# Side-chain changes in a minibinder modelled against dihydrofolate reductase

The starting design was a 76-residue helical minibinder, modelled with its N-terminal loop reaching into a cleft of dihydrofolate reductase from Comamonadaceae. All structures and changes in binding described here were computed predictions, with nothing measured in the laboratory.

Target sequence: MRINMIFARAANGVIGNNNRMPWHLPEDMAHFKRLTQGWPVIMGRKTWDSLPPKFRPLPGRTNIVITRQQDWKEDGAEPAASLADALSLCGQSEEVWVIGGAQIYAQAKPLAQRIEVTEIAQDFEGDAFAPPLGSEWIEAAREDHISSNGLKFSFITYDKHKGN

Starting binder sequence: QNLGYFFINTPESFVEFIIGFGIEAFFRKRGLASKINLEELEKEAREIKKNSKDYEEAKERIIDFLEEVAKEAKKQ

The two are predicted to dock like this:
Amino acid sequence: MRINMIFARAANGVIGNNNRMPWHLPEDMAHFKRLTQGWPVIMGRKTWDSLPPKFRPLPGRTNIVITRQQDWKEDGAEPAASLADALSLCGQSEEVWVIGGAQIYAQAKPLAQRIEVTEIAQDFEGDAFAPPLGSEWIEAAREDHISSNGLKFSFITYDKHKGN
Amino acid sequence: QNLGYFFINTPESFVEFIIGFGIEAFFRKRGLASKINLEELEKEAREIKKNSKDYEEAKERIIDFLEEVAKEAKKQ
């Protein structure tokens, strides 16, 4: 089973400011959909709560929500008490996708084999930052693009180096 | 607090989320998925986005559009 992380960041590592993304990148939603379609997605409860109630769960994939609330239940969500429990719910799936938030990314990074990063090629002001990837993460692929709104960005695939 | 890939808290993120995922989720939740053409609704929503002055207006108009379609679909 391949454990994937997916997130977007600015060139200076910012992922948010005042609980908002500082940029608008419509091409990134289509990218996310293509990569995750048909696979389990794993998220924290706050990420689930940010999905508008009328428009959730994400269709075509099992939505797994990590929460410490024992009696938490939401239509369309599969609850899990931990990342380990969330992964055990994925059964024999070949891939799983960790989609946030920051605490869940931090827990998943030691376990992940692939990280898909959308990097916007400029700095933004922010108060939330992407996890540092470290030297064990090797750039395996890169696609450079210009958004319809003029922002330069890249889709970058990082694979974990099989070292010690 | 915790920003994930999906942190739907701006009109921009809301509109893109609706177009990418939300239309299908909206009608499935209401038991109406078999009564709509998803491709046509996505196309209509993209036209509303294109013809709106900003994302706040686009968000409002797309939600109104989907509610109207659901109302008509329930009559069938």
């Amino acid at each position: 089973m391949r454990i994937n992380m997916i997130f977007a960041r600015a060139a200076n590592g910012v992922i948010g400011n005042n609980n908002r993304m500082p940029w608008h990148l419509p091409e990134d939603m289509a990218h996310f959909k293509r990569l995750t379609q048909g696979w389990p997605v794993i998220m924290g409860r706050k990420t689930w709560d940010s999905l508008p109630p009328k428009f959730r769960p994400l269709p075509g994939r099992t939505n797994i929500v990590i929460t410490r609330q024992q009696d938490w239940k939401e239509d369309g969500a599969e609850p899990a008490a931990s990342l380990a429990d969330a992964l055990s719910l994925c059964g024999q799936s070949e891939e799983v996708w960790v989609i946030g938030g920051a605490q869940i990314y931090a827990q998943a990074k030691p376990l992940a084999q692939r990280i898909e990063v959308t990097e916007i090629a400029q700095d933004f002001e922010g108060d939330a930052f992407a996890p540092p990837l470290g030297s064990e993460w090797i750039e395996a692929a890169r696609e450079d693009h210009i958004s319809s709104n003029g922002l330069k960005f890249s889709f970058i695939t990082y694979d974990k180096h099989k070292g010690n | 607090q915790n920003l994930g890939y999906f942190f739907i808290n701006t009109p921009e993120s809301f509109v893109e989320f609706i177009i990418g995922f939300g239309i299908e989720a909206f009608f499935r939740k209401r038991g109406l998925a078999s009564k709509i053409n998803l491709e046509e609704l996505e196309k209509e929503a993209r036209e509303i986005k294109k013809n709106s002055k900003d994302y706040e207006e686009a968000k409002e108009r797309i939600i109104d559009f989907l509610e109207e379609v659901a109302k008509e679909a329930k009559k069938q």

In the binder's loop, Tyr5 and Phe6 lay against target Phe32 and Ile99. From its first helix, Phe14, Phe17, Ile18 and Phe21 covered a largely nonpolar surface that included target Leu51, Pro52, Phe55 and Leu58. Its third helix added a salt bridge from Glu67 to target Lys54. Each variant was made from the best design so far and compared with it.

## Glycine 20 to valine

Changing binder glycine 20 to valine was predicted to strengthen binding. In the first helix, glycine had offered only a backbone hydrogen bond to target Lys33. Valine kept that bond and added packing against target Met29 and Lys33, probably covering nonpolar surface that glycine had left bare. The change was carried forward.

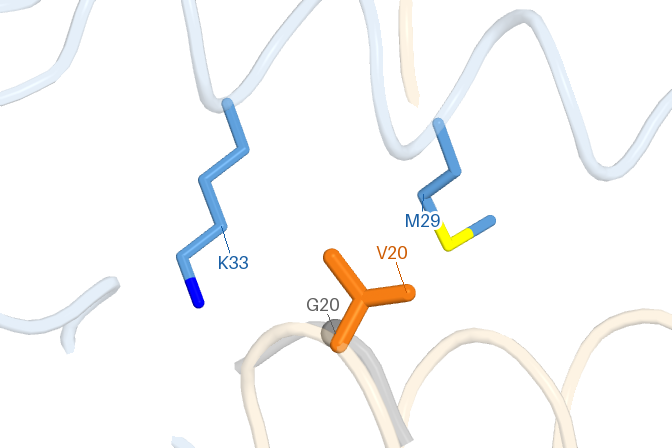
Glycine 20 to valine beside target Met29 and Lys33, with the old side chain in gray, the new one in orange and target residues in blue. These views use one predicted model apiece and draw its polar contacts as dashes; the description keeps to bonds found in a majority of the models.

## Lysine 74 to glutamate

Changing lysine 74 to glutamate left predicted affinity about the same. Neither residue made steady contact with the target from this site near the end of the binder's third helix, which may explain why reversing the charge mattered little. Lysine was retained.

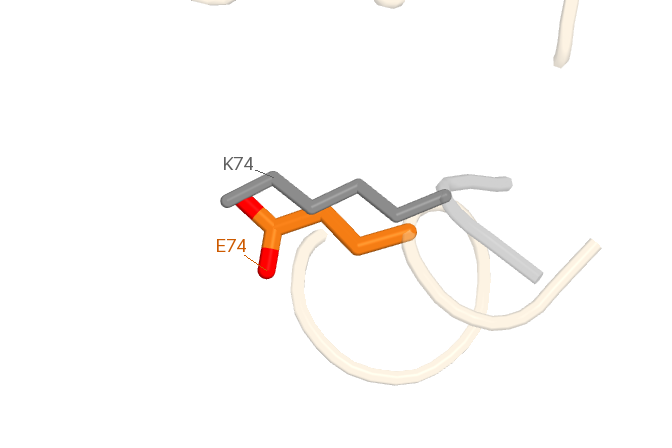
Lysine 74 to glutamate, with no target residue near enough to be drawn.

## Leucine 3 to histidine and phenylalanine 7 to asparagine

With leucine 3 changed to histidine and phenylalanine 7 to asparagine, predicted affinity was higher. In the binder's loop, His3 kept leucine's contact with target Ile15 and also reached Ala128. Binder Asn7 exchanged the ring's packing against target Asn19, Arg20 and Met21 for a hydrogen bond to the Asn19 backbone. Binder Gln1 and Asn2 gained contacts too.

Polar side chains may have suited this part of the cleft, although neither change could be credited alone. Both were carried forward alongside Val20.

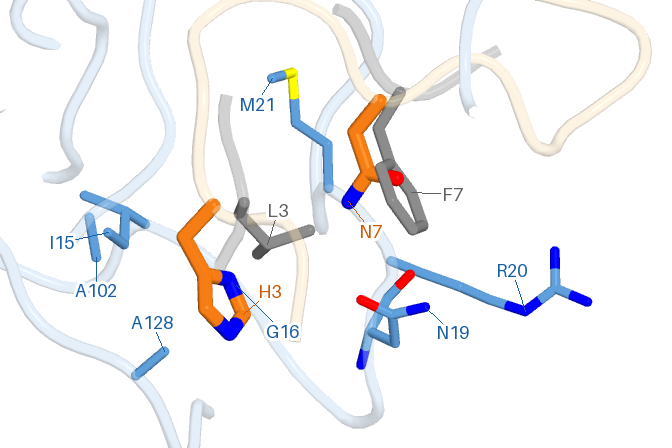
Leucine 3 to histidine and phenylalanine 7 to asparagine, near target Ile15, Asn19, Arg20, Met21 and Ala128.

## Phenylalanine 6 to leucine

The change of phenylalanine 6 to leucine made little difference to predicted binding and was not kept. Leucine preserved the loop's packing against target Phe32, Leu51 and Leu58 and its backbone hydrogen bond to Ser50, losing only Ile99. A smaller hydrophobic side chain apparently served this pocket about as well as a ring.

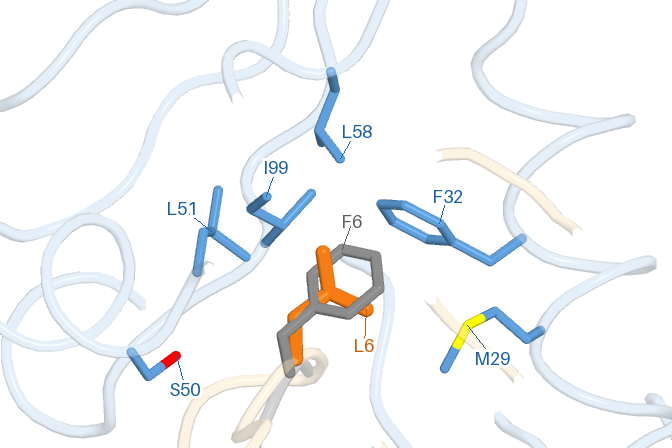
Phenylalanine 6 to leucine among target Phe32, Ser50, Leu51, Leu58 and Ile99.

## Asparagine 9 to serine and alanine 33 to tyrosine

Changing asparagine 9 to serine and alanine 33 to tyrosine had no clear effect on predicted affinity. Binder Ser9 rested against target Arg20, whereas asparagine had formed a hydrogen bond to the backbone of target Asn19. Position 33, in another binder loop, made no lasting target contact before or after. Neither change was adopted.

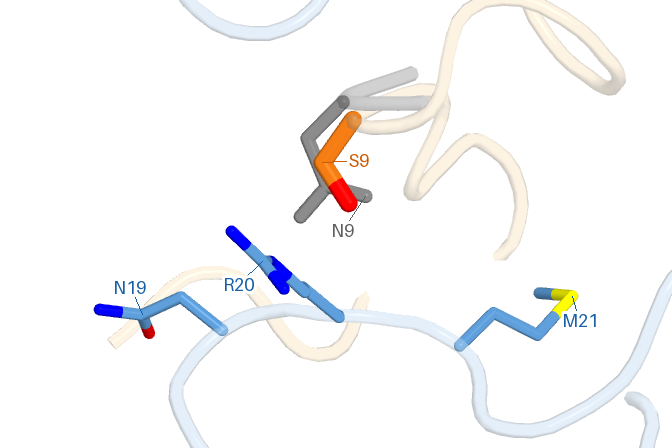
Asparagine 9 to serine beside target Asn19, Arg20 and Met21.

## Glutamine 1 to glutamate and phenylalanine 17 to glutamate

Together, glutamine 1 to glutamate and phenylalanine 17 to glutamate were predicted to weaken binding greatly, and both were discarded. The variant could not be placed reliably on the target. Binder Gln1 had touched target Asn19, while Phe17 in the first helix had nestled among target Met29, Leu51, Pro52, Phe55 and Leu58. Burying a charge in that hydrophobic patch was the likelier cause, but it was not tested alone.

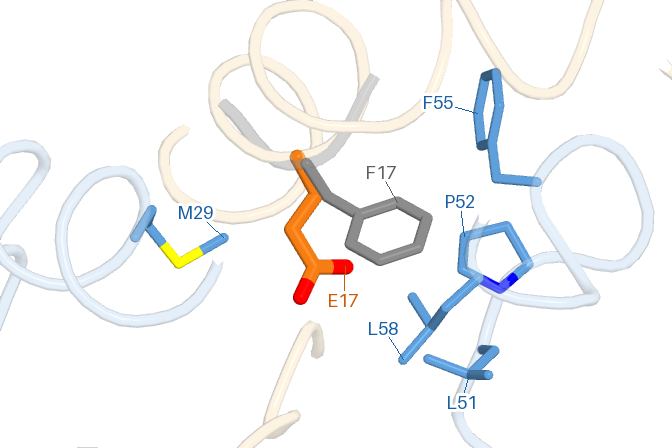
Phenylalanine 17 to glutamate, with target Met29, Leu51, Pro52, Phe55 and Leu58.

## Tyrosine 5 to leucine and phenylalanine 14 to proline

The variant combining tyrosine 5 to leucine with phenylalanine 14 to proline had lower predicted affinity. Binder Tyr5 had filled a pocket lined by target Ile6, Phe7, Asp28, Phe32 and Ile99, with hydrogen bonds to Asp28, Ile99 and Tyr105. Leucine merely touched target Met21 and Phe32. Binder Pro14 lost the ring's contacts with target Pro52 and Phe55, and its constrained backbone may have disturbed the first helix. Either change could have been responsible, and neither was kept.

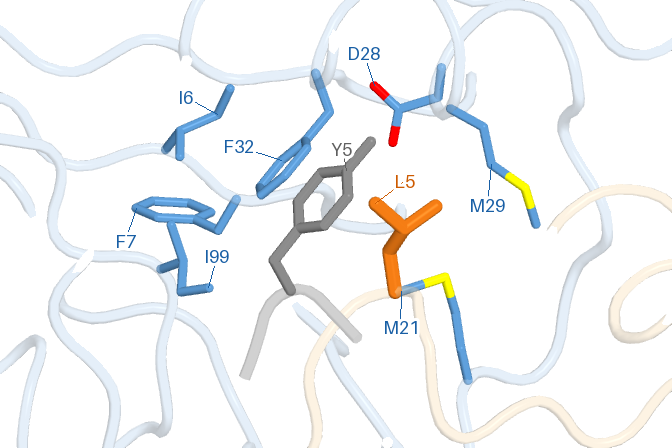
Tyrosine 5 to leucine among target Ile6, Phe7, Met21, Asp28, Phe32 and Ile99.

## Glycine 22 to valine

Changing glycine 22 to valine sharply lowered predicted affinity. Glycine, in the binder's first helix, had only grazed target Phe55. Valine packed against that ring, while binder Gln1 and Asn2 lost contacts elsewhere. The added bulk may have crowded a close fit and shifted the binder, so the new contact did not amount to a better interface. Glycine stayed.

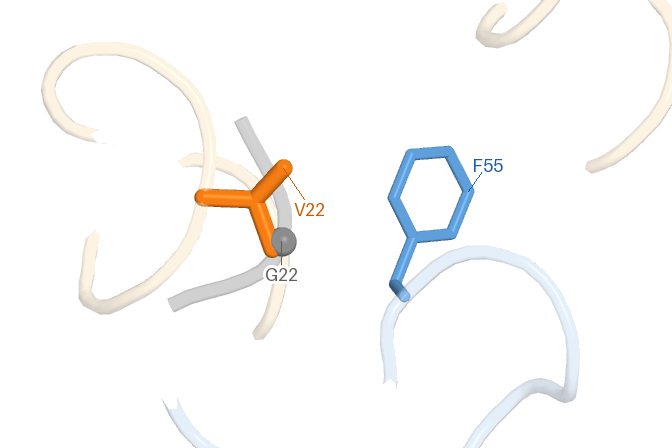
Glycine 22 to valine next to target Phe55.

## Tyrosine 55 to glutamate and leucine 66 to threonine

With tyrosine 55 changed to glutamate and leucine 66 to threonine, predicted binding was essentially unchanged. The binder lost the hydrogen bond from its Tyr55 to target His24 and the packing of its Leu66 against target Phe55. These third-helix contacts therefore appeared to be secondary. The variant was set aside.

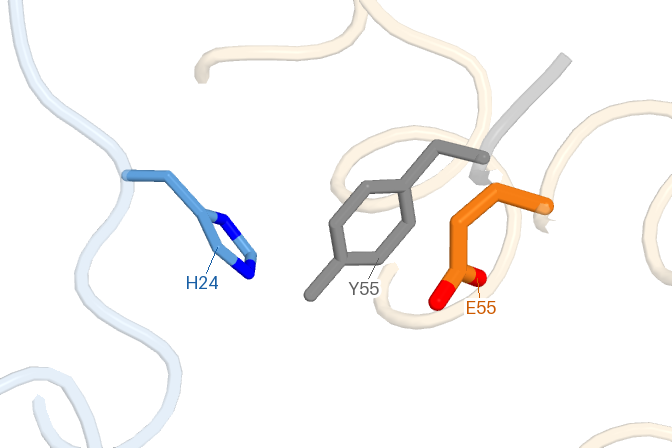
Binder tyrosine 55 to glutamate beside target His24.

## Asparagine 9 to alanine

Asparagine 9 to alanine was predicted neither to strengthen nor to weaken binding appreciably. Like serine, alanine gave up the hydrogen bond to the backbone of target Asn19 and leaned on Arg20 instead. Both results suggested that this bond was dispensable, though the best design so far kept its asparagine.

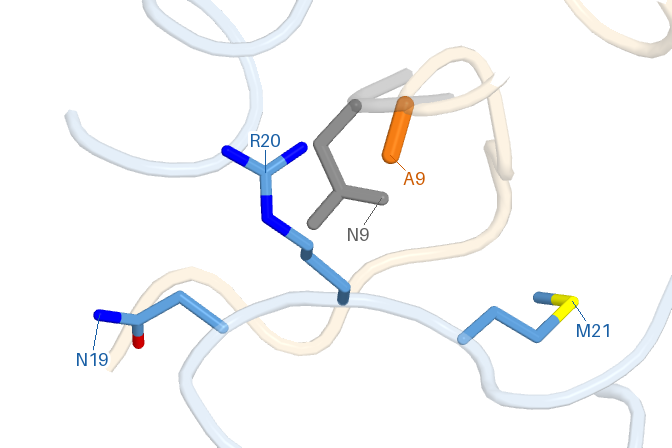
Asparagine 9 to alanine near target Asn19, Arg20 and Met21.

## Tyrosine 5 to valine

After the change of tyrosine 5 to valine, predicted affinity held roughly level, and tyrosine was retained. Valine still touched target Phe32 and Ile99 but made none of tyrosine's hydrogen bonds. New bonds from binder Asn7 to the backbone of target Met21 and Trp23 may have compensated. This tolerance pointed toward binder Pro14 as the problem in the earlier pair, although leucine at position 5 was never tried alone.

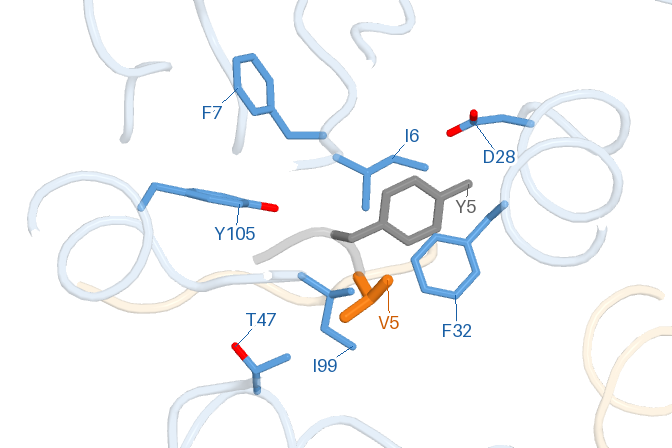
Tyrosine 5 to valine among target Asp28, Phe32, Ile99 and Tyr105.

## Lysine 29 to aspartate

Changing lysine 29 to aspartate was predicted to weaken binding severely. From the binder's first helix, lysine had donated hydrogen bonds to the backbone of target Pro53 and Arg56, whereas aspartate made no stable contact. Short and negatively charged, aspartate cannot bond to backbone carbonyls as lysine does, which plausibly explained the loss. The change was dropped.

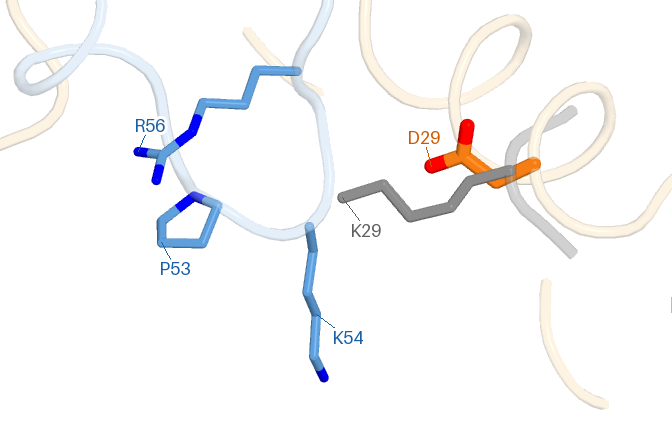
Lysine 29 to aspartate beside target Pro53, Lys54 and Arg56.

## Tyrosine 5 to isoleucine

Tyrosine 5 to isoleucine gave about the same predicted affinity as the best design so far and was not adopted. Isoleucine behaved like valine, keeping contact with target Phe32 and Ile99 without tyrosine's hydrogen bonds, while binder Asn7 again bonded to the backbone of target Met21. Hydrophobic packing seemed sufficient here, perhaps helped by adjustment of the loop.

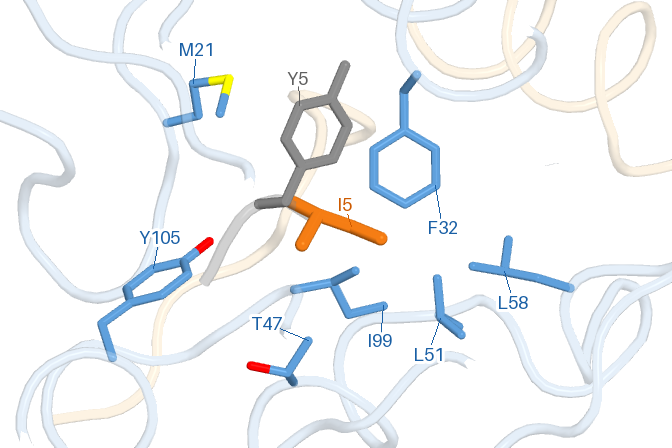
Tyrosine 5 to isoleucine, with target Met21, Phe32, Ile99 and Tyr105.

## Phenylalanine 6 to tyrosine

When phenylalanine 6 was changed to tyrosine, predicted affinity fell. The new ring in the binder's loop kept target Phe32 and gained Met29 but lost Leu51, Leu58 and Ile99, while the backbone bond to target Ser50 survived. Since leucine had been tolerated, the pocket probably disfavored the polarity or extra length of the hydroxyl group. Phenylalanine remained.

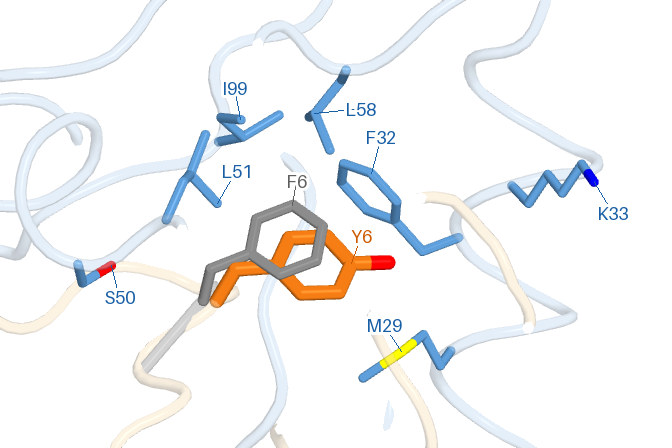
Phenylalanine 6 to tyrosine among target Met29, Phe32, Leu51, Leu58 and Ile99.

## Phenylalanine 6 to tyrosine and isoleucine 18 to methionine

Pairing phenylalanine 6 to tyrosine with isoleucine 18 to methionine was predicted to weaken binding. Binder Tyr6 again lost target Leu58 and Ile99, and binder Met18 lay against target Phe55 as isoleucine had. The outcome resembled that of tyrosine alone, suggesting that methionine offered no rescue and did little further harm. Neither change was retained.

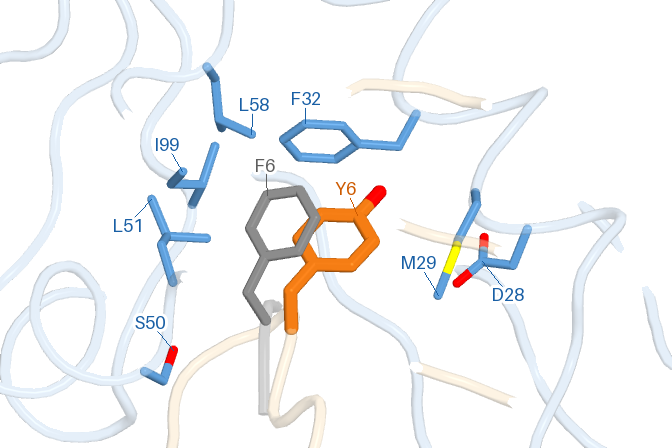
Phenylalanine 6 to tyrosine near target Asp28, Met29, Phe32, Leu51 and Leu58.

## Isoleucine 18 to phenylalanine and arginine 30 to phenylalanine

Changing isoleucine 18 to phenylalanine and arginine 30 to phenylalanine gave much lower predicted affinity. In the binder's first helix, Phe18 still met target Phe55, and Phe30 lost only arginine's marginal contact with target Lys54. These local contacts did not explain so large a loss. Crowding by the ring at position 18 was possible but was not isolated, and the pair was rejected.

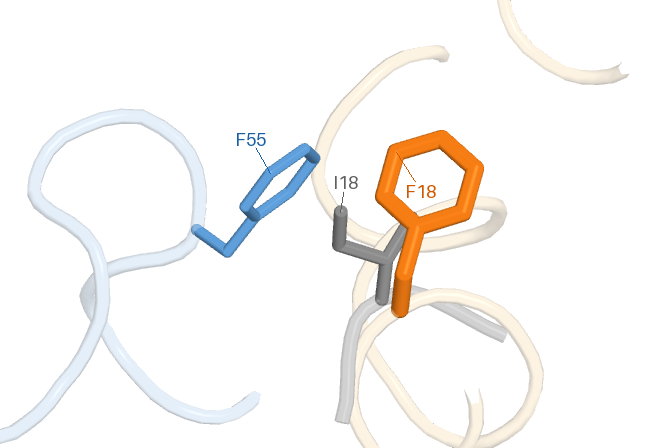
Isoleucine 18 to phenylalanine next to target Phe55.

## Phenylalanine 21 to isoleucine and glutamate 24 to leucine

Phenylalanine 21 to isoleucine, combined with glutamate 24 to leucine, was predicted to weaken binding drastically. No reliable bound arrangement emerged, and the variant was discarded. From the binder's first helix, Phe21 had spanned target Met29, Phe32, Lys33, Leu58, Pro59 and Arg61, while Glu24 had touched only Pro59. Isoleucine probably could not fill the ring's space, though the leucine may also have contributed.

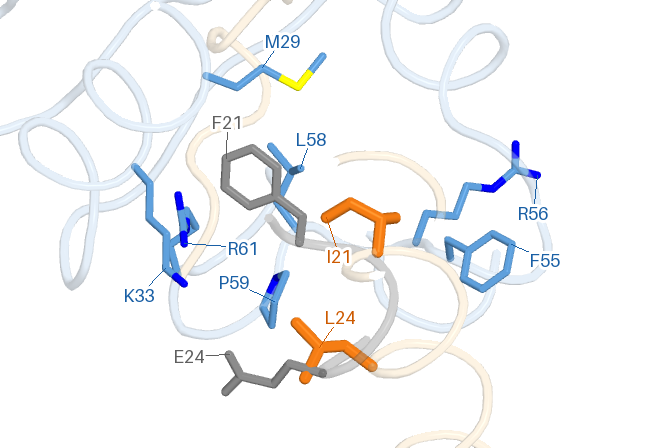
Phenylalanine 21 to isoleucine and glutamate 24 to leucine, overlaid on the earlier design's pose beside target Met29, Lys33, Leu58, Pro59 and Arg61.

## Histidine 3 to threonine

Changing histidine 3 to threonine left predicted binding much as it was. Threonine lost the loop's packing against target Ile15 and Ala128 and only brushed Gly101. Histidine's contacts thus seemed inessential, although this did not establish which change had produced the earlier paired gain. Histidine was kept.

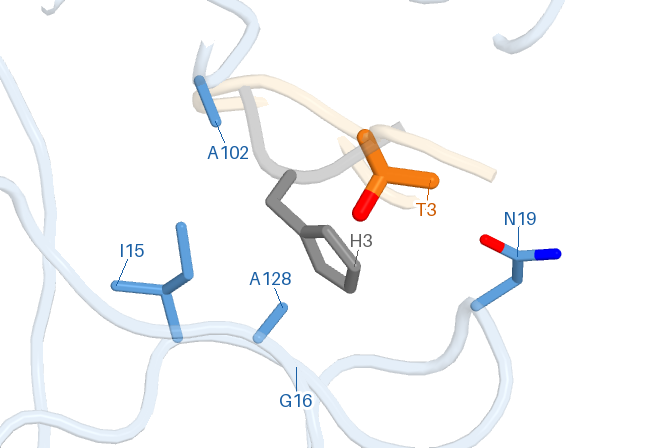
Histidine 3 to threonine near target Ile15, Gly16, Asn19, Ala102 and Ala128.

## The final design and what the predictions favor

The best design overall carried glycine 20 to valine, leucine 3 to histidine and phenylalanine 7 to asparagine. Its interface was modelled with confidence, and its predicted affinity was much higher than that of the starting design.

Final binder sequence: QNHGYFNINTPESFVEFIIVFGIEAFFRKRGLASKINLEELEKEAREIKKNSKDYEEAKERIIDFLEEVAKEAKKQ

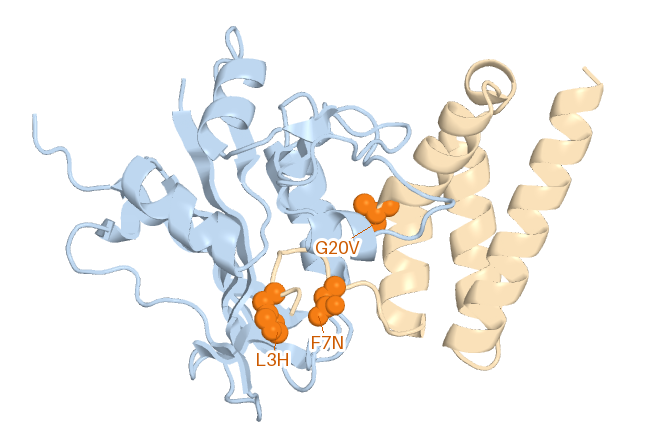
The whole final complex, with the target in pale blue, the binder in pale orange and side chains that differ from the start as orange spheres.

Against this target, the predictions favor a closely fitted hydrophobic helix face. Binder Phe17 and Phe21 appear central, supported by Phe14 and Ile18, although the evidence for each comes from paired changes. They also favor valine at binder position 20 to cover target Met29 and Lys33, glycine at 22 to leave room for target Phe55, and a long hydrogen-bond donor such as lysine at 29 to reach the target backbone.

In the binder's loop, they favor phenylalanine or leucine at position 6, accept tyrosine, valine or isoleucine at 5, and support asparagine at 7 alongside histidine or threonine at 3. Binder positions 9, 33, 55, 66 and 74 tolerated the changes tried. The clearest things to avoid are tyrosine at 6, added bulk at 22 and aspartate at 29. Less certainly, the predictions also argue against proline at 14, a charge at 17, a ring at 18 and a smaller side chain at 21.